# Shaping a minibinder against a Spirosoma LytTR-type domain

An arginine on a strand stood at the center of this site, between a helix bearing hydrophobic side chains and an arginine-containing loop. The target was an HTH LytTR-type domain-containing protein from Spirosoma, and the binder was a 70-residue helical miniprotein. All structures here were modeled, so every effect on binding is a prediction and not a measurement.

Target sequence: MKQSLRTKGAHIRFDQQKVLYLTGEENYSHIHLTNGEVILMSRTLKWFEKRWPSFVRVHKHTLINPQHAFRVKRAARLTLPSYLVMRDQTQLLISRRRVTRVIAQLSFMPEIGYERQPYLFQADAGKRILIPGAPKTNSYRDAGQIRH

Starting binder: QTIYERFIREKRPDIKKQLKEIRAHYKKNGEFSEEDKEELKEIKEFMKENPDDMKPLDSELKELMELMKQ

In silico complex, binder last:
Amino acid sequence: MKQSLRTKGAHIRFDQQKVLYLTGEENYSHIHLTNGEVILMSRTLKWFEKRWPSFVRVHKHTLINPQHAFRVKRAARLTLPSYLVMRDQTQLLISRRRVTRVIAQLSFMPEIGYERQPYLFQADAGKRILIPGAPKTNSYRDAGQIRH
Amino acid sequence: QTIYERFIREKRPDIKKQLKEIRAHYKKNGEFSEEDKEELKEIKEFMKENPDDMKPLDSELKELMELMKQ
């Protein structure tokens, strides 16, 4: 289902199924699409949360589409990081304080995998892990409409 | 629902193991490290959010928190 977004002075149309996740920074959000495009919007993640209530907030700076979530990698120790792997293999940090709520929200999606990380700490060095607030982008567009 | 039920069920033995390790560190070193103190704080917060599933561990946490005050 296509959903129109209305912003101050702009009318934007998105197919939510083409959104992988959003990253937020101050008053802006980057929408990461399944085709690799990144759209800059002058709206906060909170604004998108209200418009897309099925999306899950995994971090202060990250909102994800659960339709594209692949696997939760849950840390065994409470002081170690947990991650959500998206279908494009991007690994997104889950805030330690949000892990329980995120897993509860994702539990409605039976296809999402679940992996308990080894008890011993092991950094995933050398692999790309998206740091909230510093989005990986292939291209930029001004805030506008995506027609389908 | 299954991954949430798995998470809650699996977290209790994880926390029990963490508490056991923290106690062992205390017995060996005579004091709690800053890392162990941070872990105890995180465990306390997690157990507050999940009280029914974590109840068997309450007394073990309370004992360690009392030791930390001494």

That arginine was Arg74. The binder's first helix ran past it and the target's Ile103 and Tyr114, while its second helix met the loop spanning Arg77 to Thr79. Residues numbered above 70 belong to the target, and the rest to the binder. Each variant was made from, and compared with, the parent sequence, meaning the best design so far.

## 1. Glu10Asn + Lys17Tyr + Glu21Leu

This variant was predicted to bind far worse. In the first helix, Glu10 had paired with the target's Arg74 and hydrogen-bonded to Tyr114, and Glu21 had paired with Arg77; Lys17 had no steady partner. No reliable pose emerged, plausibly because acids facing arginines were removed.

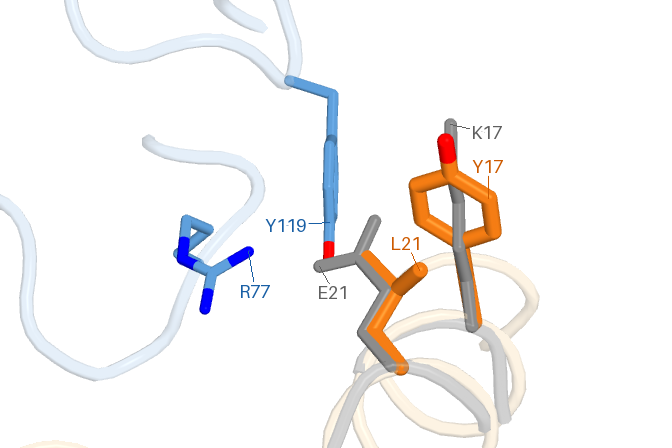
Lys17Tyr and Glu21Leu overlaid on the parent pose by Arg77 and Tyr119, with old side chains gray, new ones orange and target residues blue. These views use one predicted model apiece and draw its polar contacts as dashes; the description keeps to bonds found in a majority of the models.

## 2. Tyr4Met

Predicted binding was much worse with Tyr4Met alone. The ring had rested on Ile103 and Ala104 of the target's helix, and the variant could not be placed with confidence. Flexible methionine may have supported this patch poorly.

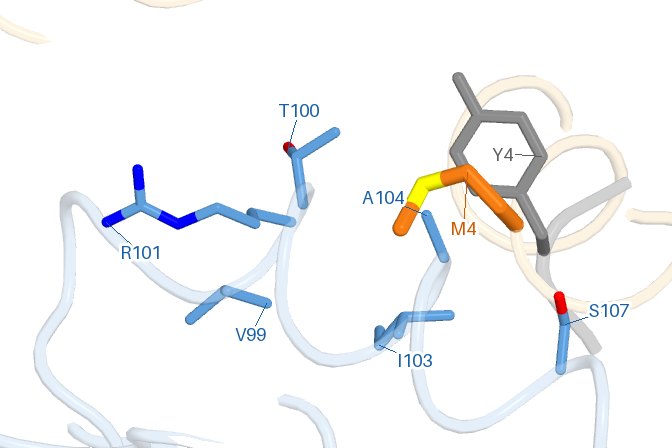
Tyr4Met overlaid on the parent pose near Ile103 and Ala104.

## 3. Ser59Ala

Ser59Ala was predicted to bind about as well as the parent sequence, which stayed. Neither side chain at this third-helix position made steady contact with the target.

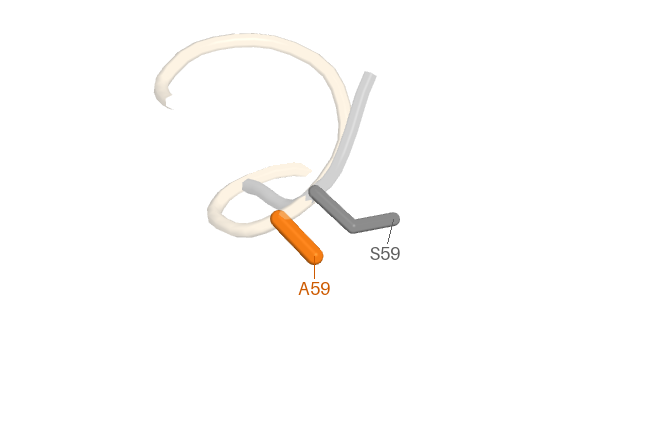
Ser59Ala, with no target residue close enough to draw.

## 4. Ile3Trp + Phe7Glu + Lys11Gln + Phe46Met

Together these were predicted to bind far worse. Ile3 and Phe7 had covered the target's Ile103 and Tyr114, while Lys11 and Phe46 lay against Leu78. No dependable pose remained. Putting a charge in place of the well-packed Phe7 was a likely cost, though it was not tested alone.

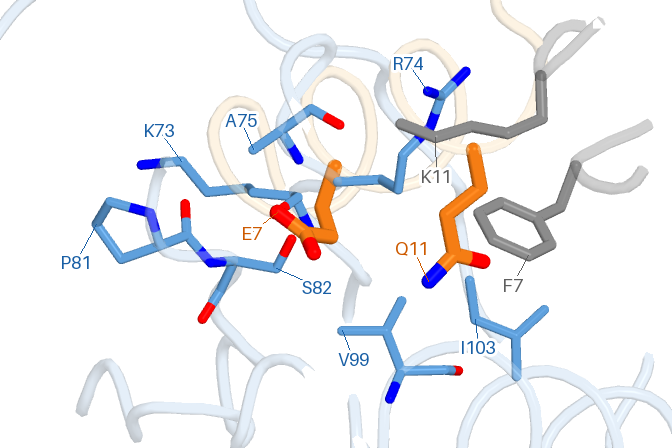
Lys11Gln and Phe7Glu overlaid on the parent pose near Arg74, Val99 and Ile103.

## 5. Gln1Tyr + Lys17Phe + Glu21Phe + Glu42Met

The prediction was for much worse binding. Gln1 and Lys17 had no steady contacts, but Glu21 had formed a salt bridge with Arg77, and Glu42 with Arg96 and Arg97. Hydrophobic replacements could not offset those positive charges, which may explain why the model found no convincing placement.

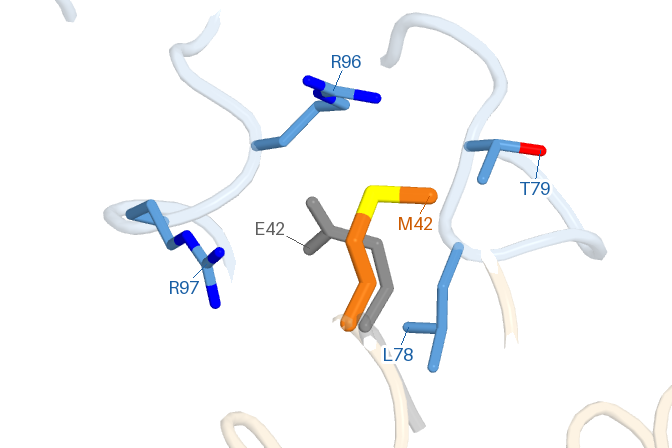
Glu42Met overlaid on the parent pose near Thr79, Arg96 and Arg97.

## 6. Ile3Met + Phe7Tyr + Lys11Met

This combination was predicted to bind better and became the parent sequence. Met3 kept isoleucine's contacts and also reached the target's Val72 and Ile112. Tyr7 preserved the ring's packing and added a hydrogen bond to Thr100.

Met11 gave up lysine's hydrogen bonds to the Ala75 and Ala76 backbone, but removed a positive charge beside Arg74 and packed against that arginine and Leu78. The backbone of Tyr4 also gained a bond to Ser107. Any of the three changes could have contributed.

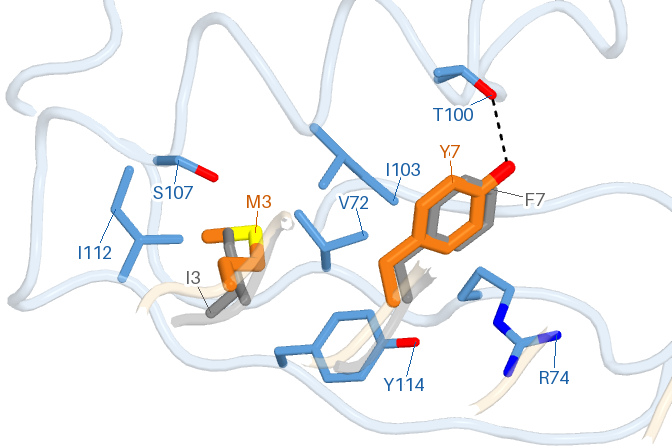
Ile3Met and Phe7Tyr among Val72, Thr100, Ile103, Ile112 and Tyr114.

## 7. Tyr4Glu + Gln18His + Glu21Leu + Glu42Ile

Far worse binding was predicted for this set. Glu4 lost the packing on Ile103, and His18 reached Tyr119 but dropped the hydrogen bond to the Ala76 backbone. Leu21 only grazed Tyr119, and Ile42 settled against Leu78 and Arg96. The added packing apparently did not make up for these losses and the vanished salt bridges to Arg77 and Arg97.

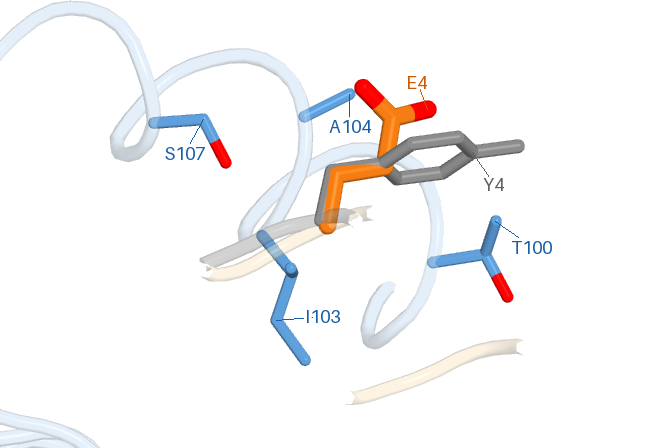
Tyr4Glu beside Ile103, Ala104 and Ser107.

## 8. Thr2Gln + Met3Asp + Gln18Asp + Glu21Asn

The variant was predicted to bind much worse, and its pose was uncertain. Thr2 had only brushed Ser107, whereas Met3 had nestled among Val72, Ile103, Leu106 and Ile112, a poor setting for a charged aspartate. The changes at 18 and 21 also disturbed partners of Ala76 and Arg77, so the cause remained unresolved.

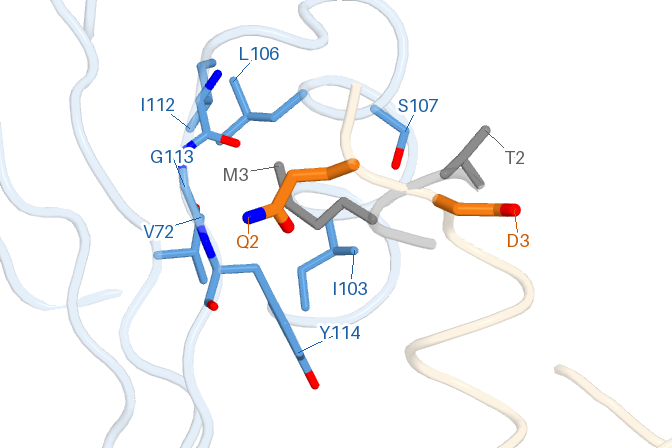
Met3Asp and Thr2Gln overlaid on the parent pose near Ile103, Leu106, Ser107 and Ile112.

## 9. Gln18Asn

Gln18Asn left predicted binding essentially unchanged and was not kept. The shorter amide retained the Ala76 backbone bond and Arg77 packing, and added a hydrogen bond to Tyr119. Asp36 replaced Glu39 in a salt bridge with Arg77, so the contacts seemed to rearrange without net benefit.

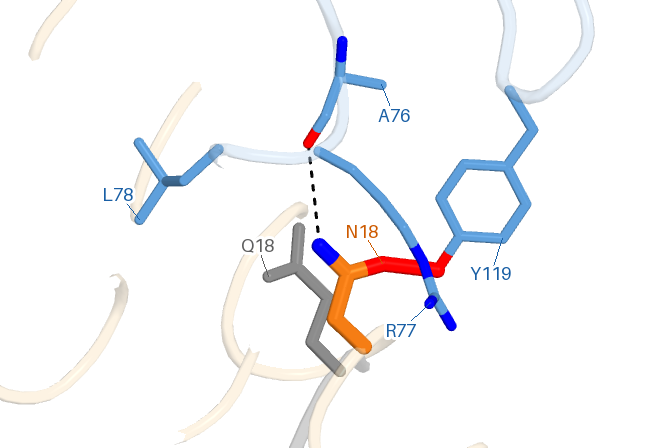
Gln18Asn beside Ala76, Arg77 and Tyr119.

## 10. Tyr4Leu + Glu39Asp + Glu42Ala

These changes were predicted to bind about the same, and the parent sequence stayed. Leu4 preserved tyrosine's contacts with Ile103 and Ala104. In the second helix, Asp39 hydrogen-bonded to Thr79 and Ala42 touched Leu78, while the former salt bridges to Arg77 and Arg97 disappeared. Those particular pairings therefore looked dispensable.

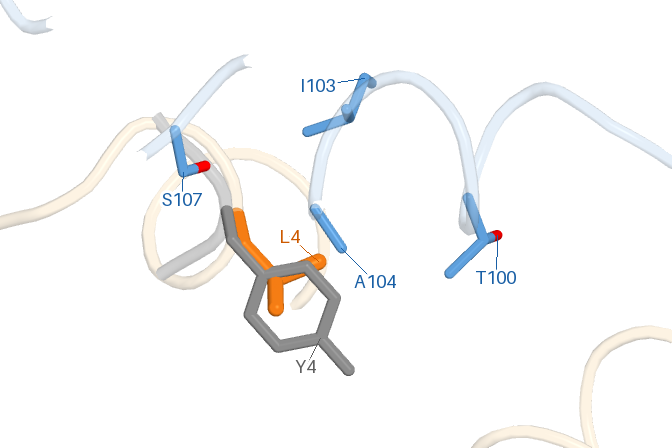
Tyr4Leu beside Ile103, Ala104 and Ser107.

## 11. Tyr4Leu + Gln18Asn + Glu42Ala + Asn50His

Better binding was predicted, and all four changes were carried forward. Leu4 and Asn18 maintained their predecessors' contacts, Ala42 lay against Leu78, and His50, in a loop, just grazed Thr100. Asp36 gained a salt bridge with Arg77 and Glu39 bonded to the Leu78 backbone, although Tyr7 lost its bond to Thr100.

Three of these changes had appeared in variants with no net effect. The gain could have come from His50, from retaining Glu39, or from the combination.

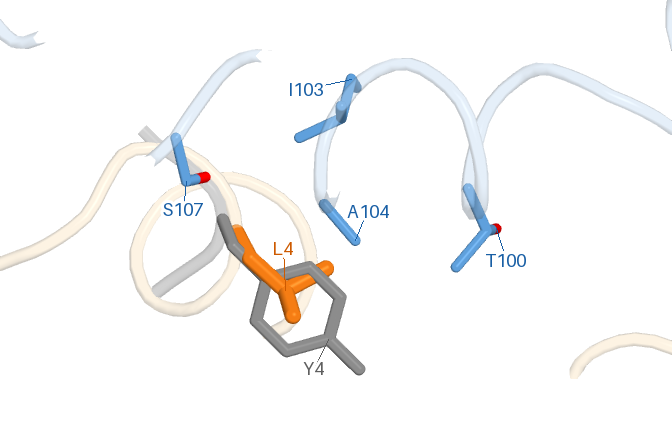
Tyr4Leu facing Thr100, Ile103, Ala104 and Ser107.

## 12. Tyr7Met + Asp36Glu + Ala42Gln

This variant was predicted to bind far worse. Met7 no longer reached Val99, and Glu36 lost the Arg77 salt bridge, while Gln42 still touched Leu78. Glu39 took over pairing with Arg77 but released the backbone of Leu78 and Thr79. Thinner packing and a looser hold on the loop were both plausible causes.

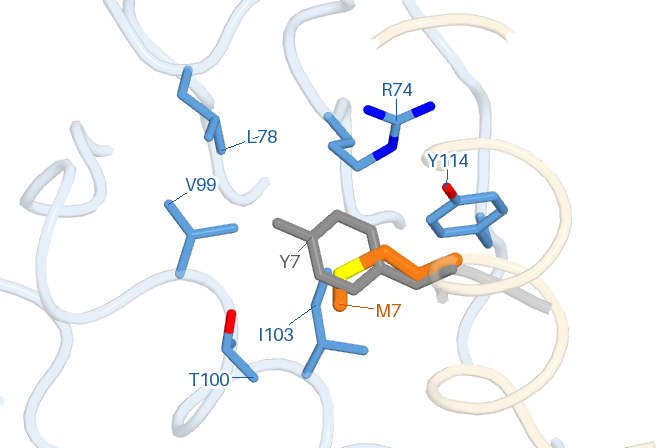
Tyr7Met among Arg74, Val99, Ile103 and Tyr114.

## 13. Ser59Ala

On the newer parent sequence, Ser59Ala made no appreciable difference to predicted binding and was set aside. The position again lay outside the interface.

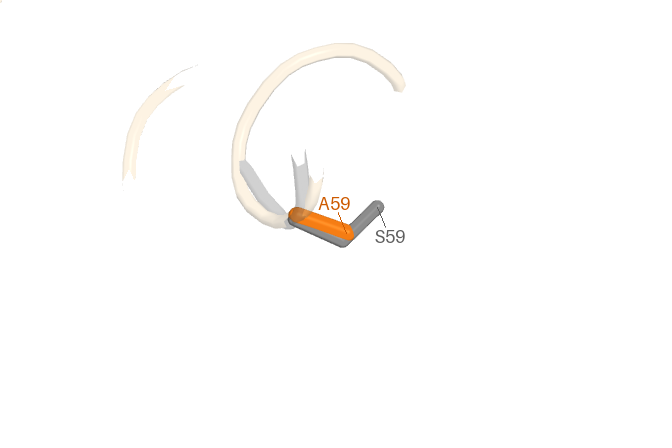
Ser59Ala with the parent binder overlaid on the new pose and no target residue near enough to draw.

## 14. Met11Ile + Asp14Glu + Phe46Leu

Predicted binding became much worse, with no trustworthy pose. Met11 and Phe46 had both packed against Leu78, and Asp14 had bridged Arg74 and Arg116. Each change preserved charge or hydrophobic character, suggesting that side-chain length or shape mattered at one or more of these positions.

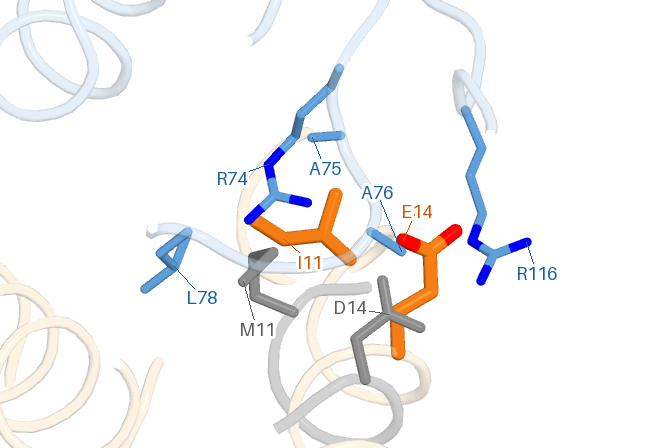
Asp14Glu and Met11Ile near Arg74, Leu78 and Arg116.

## 15. Met11Ile + Asp14Tyr + Glu39Leu + Phe46Val

This set was predicted to bind far worse and could not be reliably positioned. Tyr14 removed the charge between Arg74 and Arg116, and leucine's side chain could not replace Glu39's hydrogen bonds to the target's loop. Branched Ile11 and smaller Val46 may also have fitted Leu78 less well.

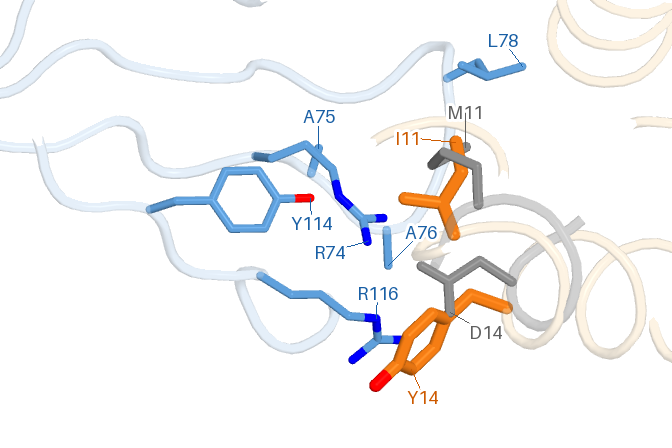
Asp14Tyr and Met11Ile overlaid on the parent pose near Arg74, Leu78 and Arg116.

## 16. Tyr7Met + Glu21Tyr + Phe46Tyr

The prediction here was for worse binding. Met7 again fell short of Val99, Tyr21 traded the Arg77 salt bridge for packing on Tyr119, and Tyr46 stayed against Leu78. Glu39 picked up Arg77. Both variants carrying Met7 had fared poorly, which pointed toward a preference for a ring without isolating it.

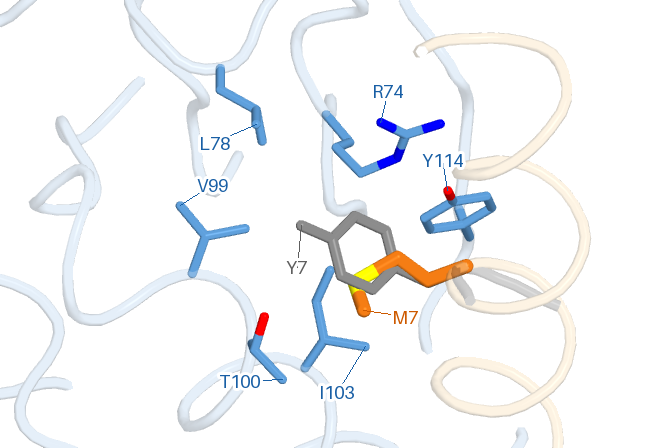
Tyr7Met near Val99, Thr100, Ile103 and Tyr114.

## 17. Pro13Val

With Pro13Val, the design was predicted to bind better, and it became the parent sequence. Neither residue steadily touched the target, so the effect was probably indirect: proline lacks the backbone hydrogen that helices use, and replacing it may have steadied the first helix. Tyr7 regained its bond to Thr100 and Asp14 packed against Ala76, although Lys17 came close to the like-charged Arg116.

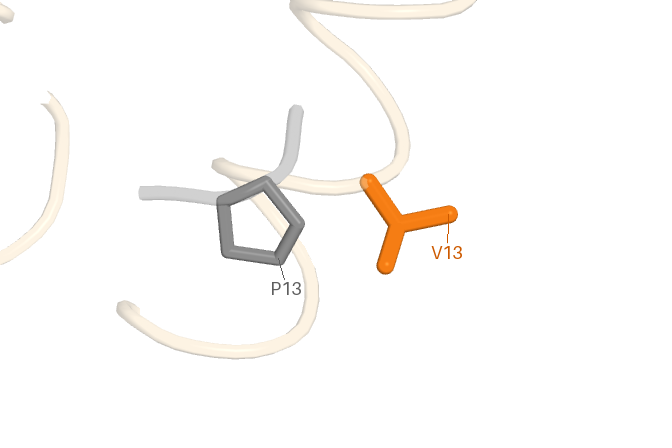
Pro13Val, with no target residue within drawing distance.

## 18. Tyr7Lys + Glu10Phe + Glu21Asp + Glu38Leu

These changes were predicted to bind much worse. Lys7 retained only Ile103 and Tyr114, Phe10 lost the bonds to Arg74 and Tyr114, and Asp21 gave up glutamate's contact with Phe121. Leu38 lost the Arg96 salt bridge and hardly met Thr79. The binder shifted, and Met3 left Ile103, Leu106 and Ile112, suggesting that the damage spread along the helix.

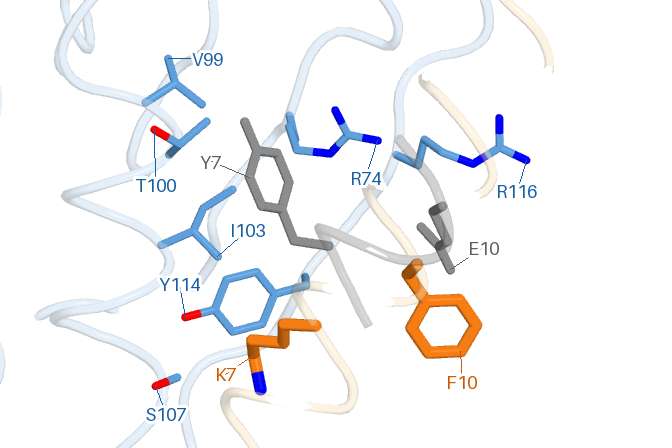
Tyr7Lys and Glu10Phe near Arg74, Ile103 and Tyr114.

## The resulting design

Variant 17 was the best overall, with a confidently modeled interface and far better predicted binding than the start. It carried Ile3Met + Tyr4Leu + Phe7Tyr + Lys11Met + Pro13Val + Gln18Asn + Glu42Ala + Asn50His.

Final binder: QTMLERYIREMRVDIKKNLKEIRAHYKKNGEFSEEDKEELKAIKEFMKEHPDDMKPLDSELKELMELMKQ

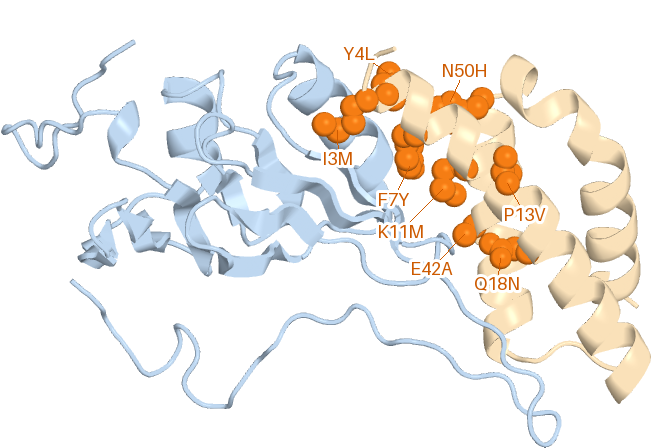
The final complex, with the target pale blue, the binder pale orange and side chains differing from the start as orange spheres.

## What this target wants

The predictions favored a hydrophobic face on the binder's first helix: methionine at 3 and leucine or tyrosine at 4 against the target's Ile103 region, an aromatic ring at 7 reaching Val99 and Tyr114, and methionine at 11 against Arg74 and Leu78. Valine was preferred to proline at 13.

Around that face, the favored designs kept acids opposite arginines: Glu10 and Asp14 at Arg74 and Arg116, Asp36 at Arg77, and Glu38 at Arg96. The target's loop was held by an amide at 18, hydrogen bonds from Glu39, and Ala42, Ile43 and Phe46 packing on Leu78.

The predictions argued against charges at 3, 4 or 7, methionine at 4 or 7, and replacing the acids at 10, 14, 21, 38 or 39 with hydrophobic residues. Most of these warnings came from combined changes, so they apply more firmly to the overall pattern than to any single position.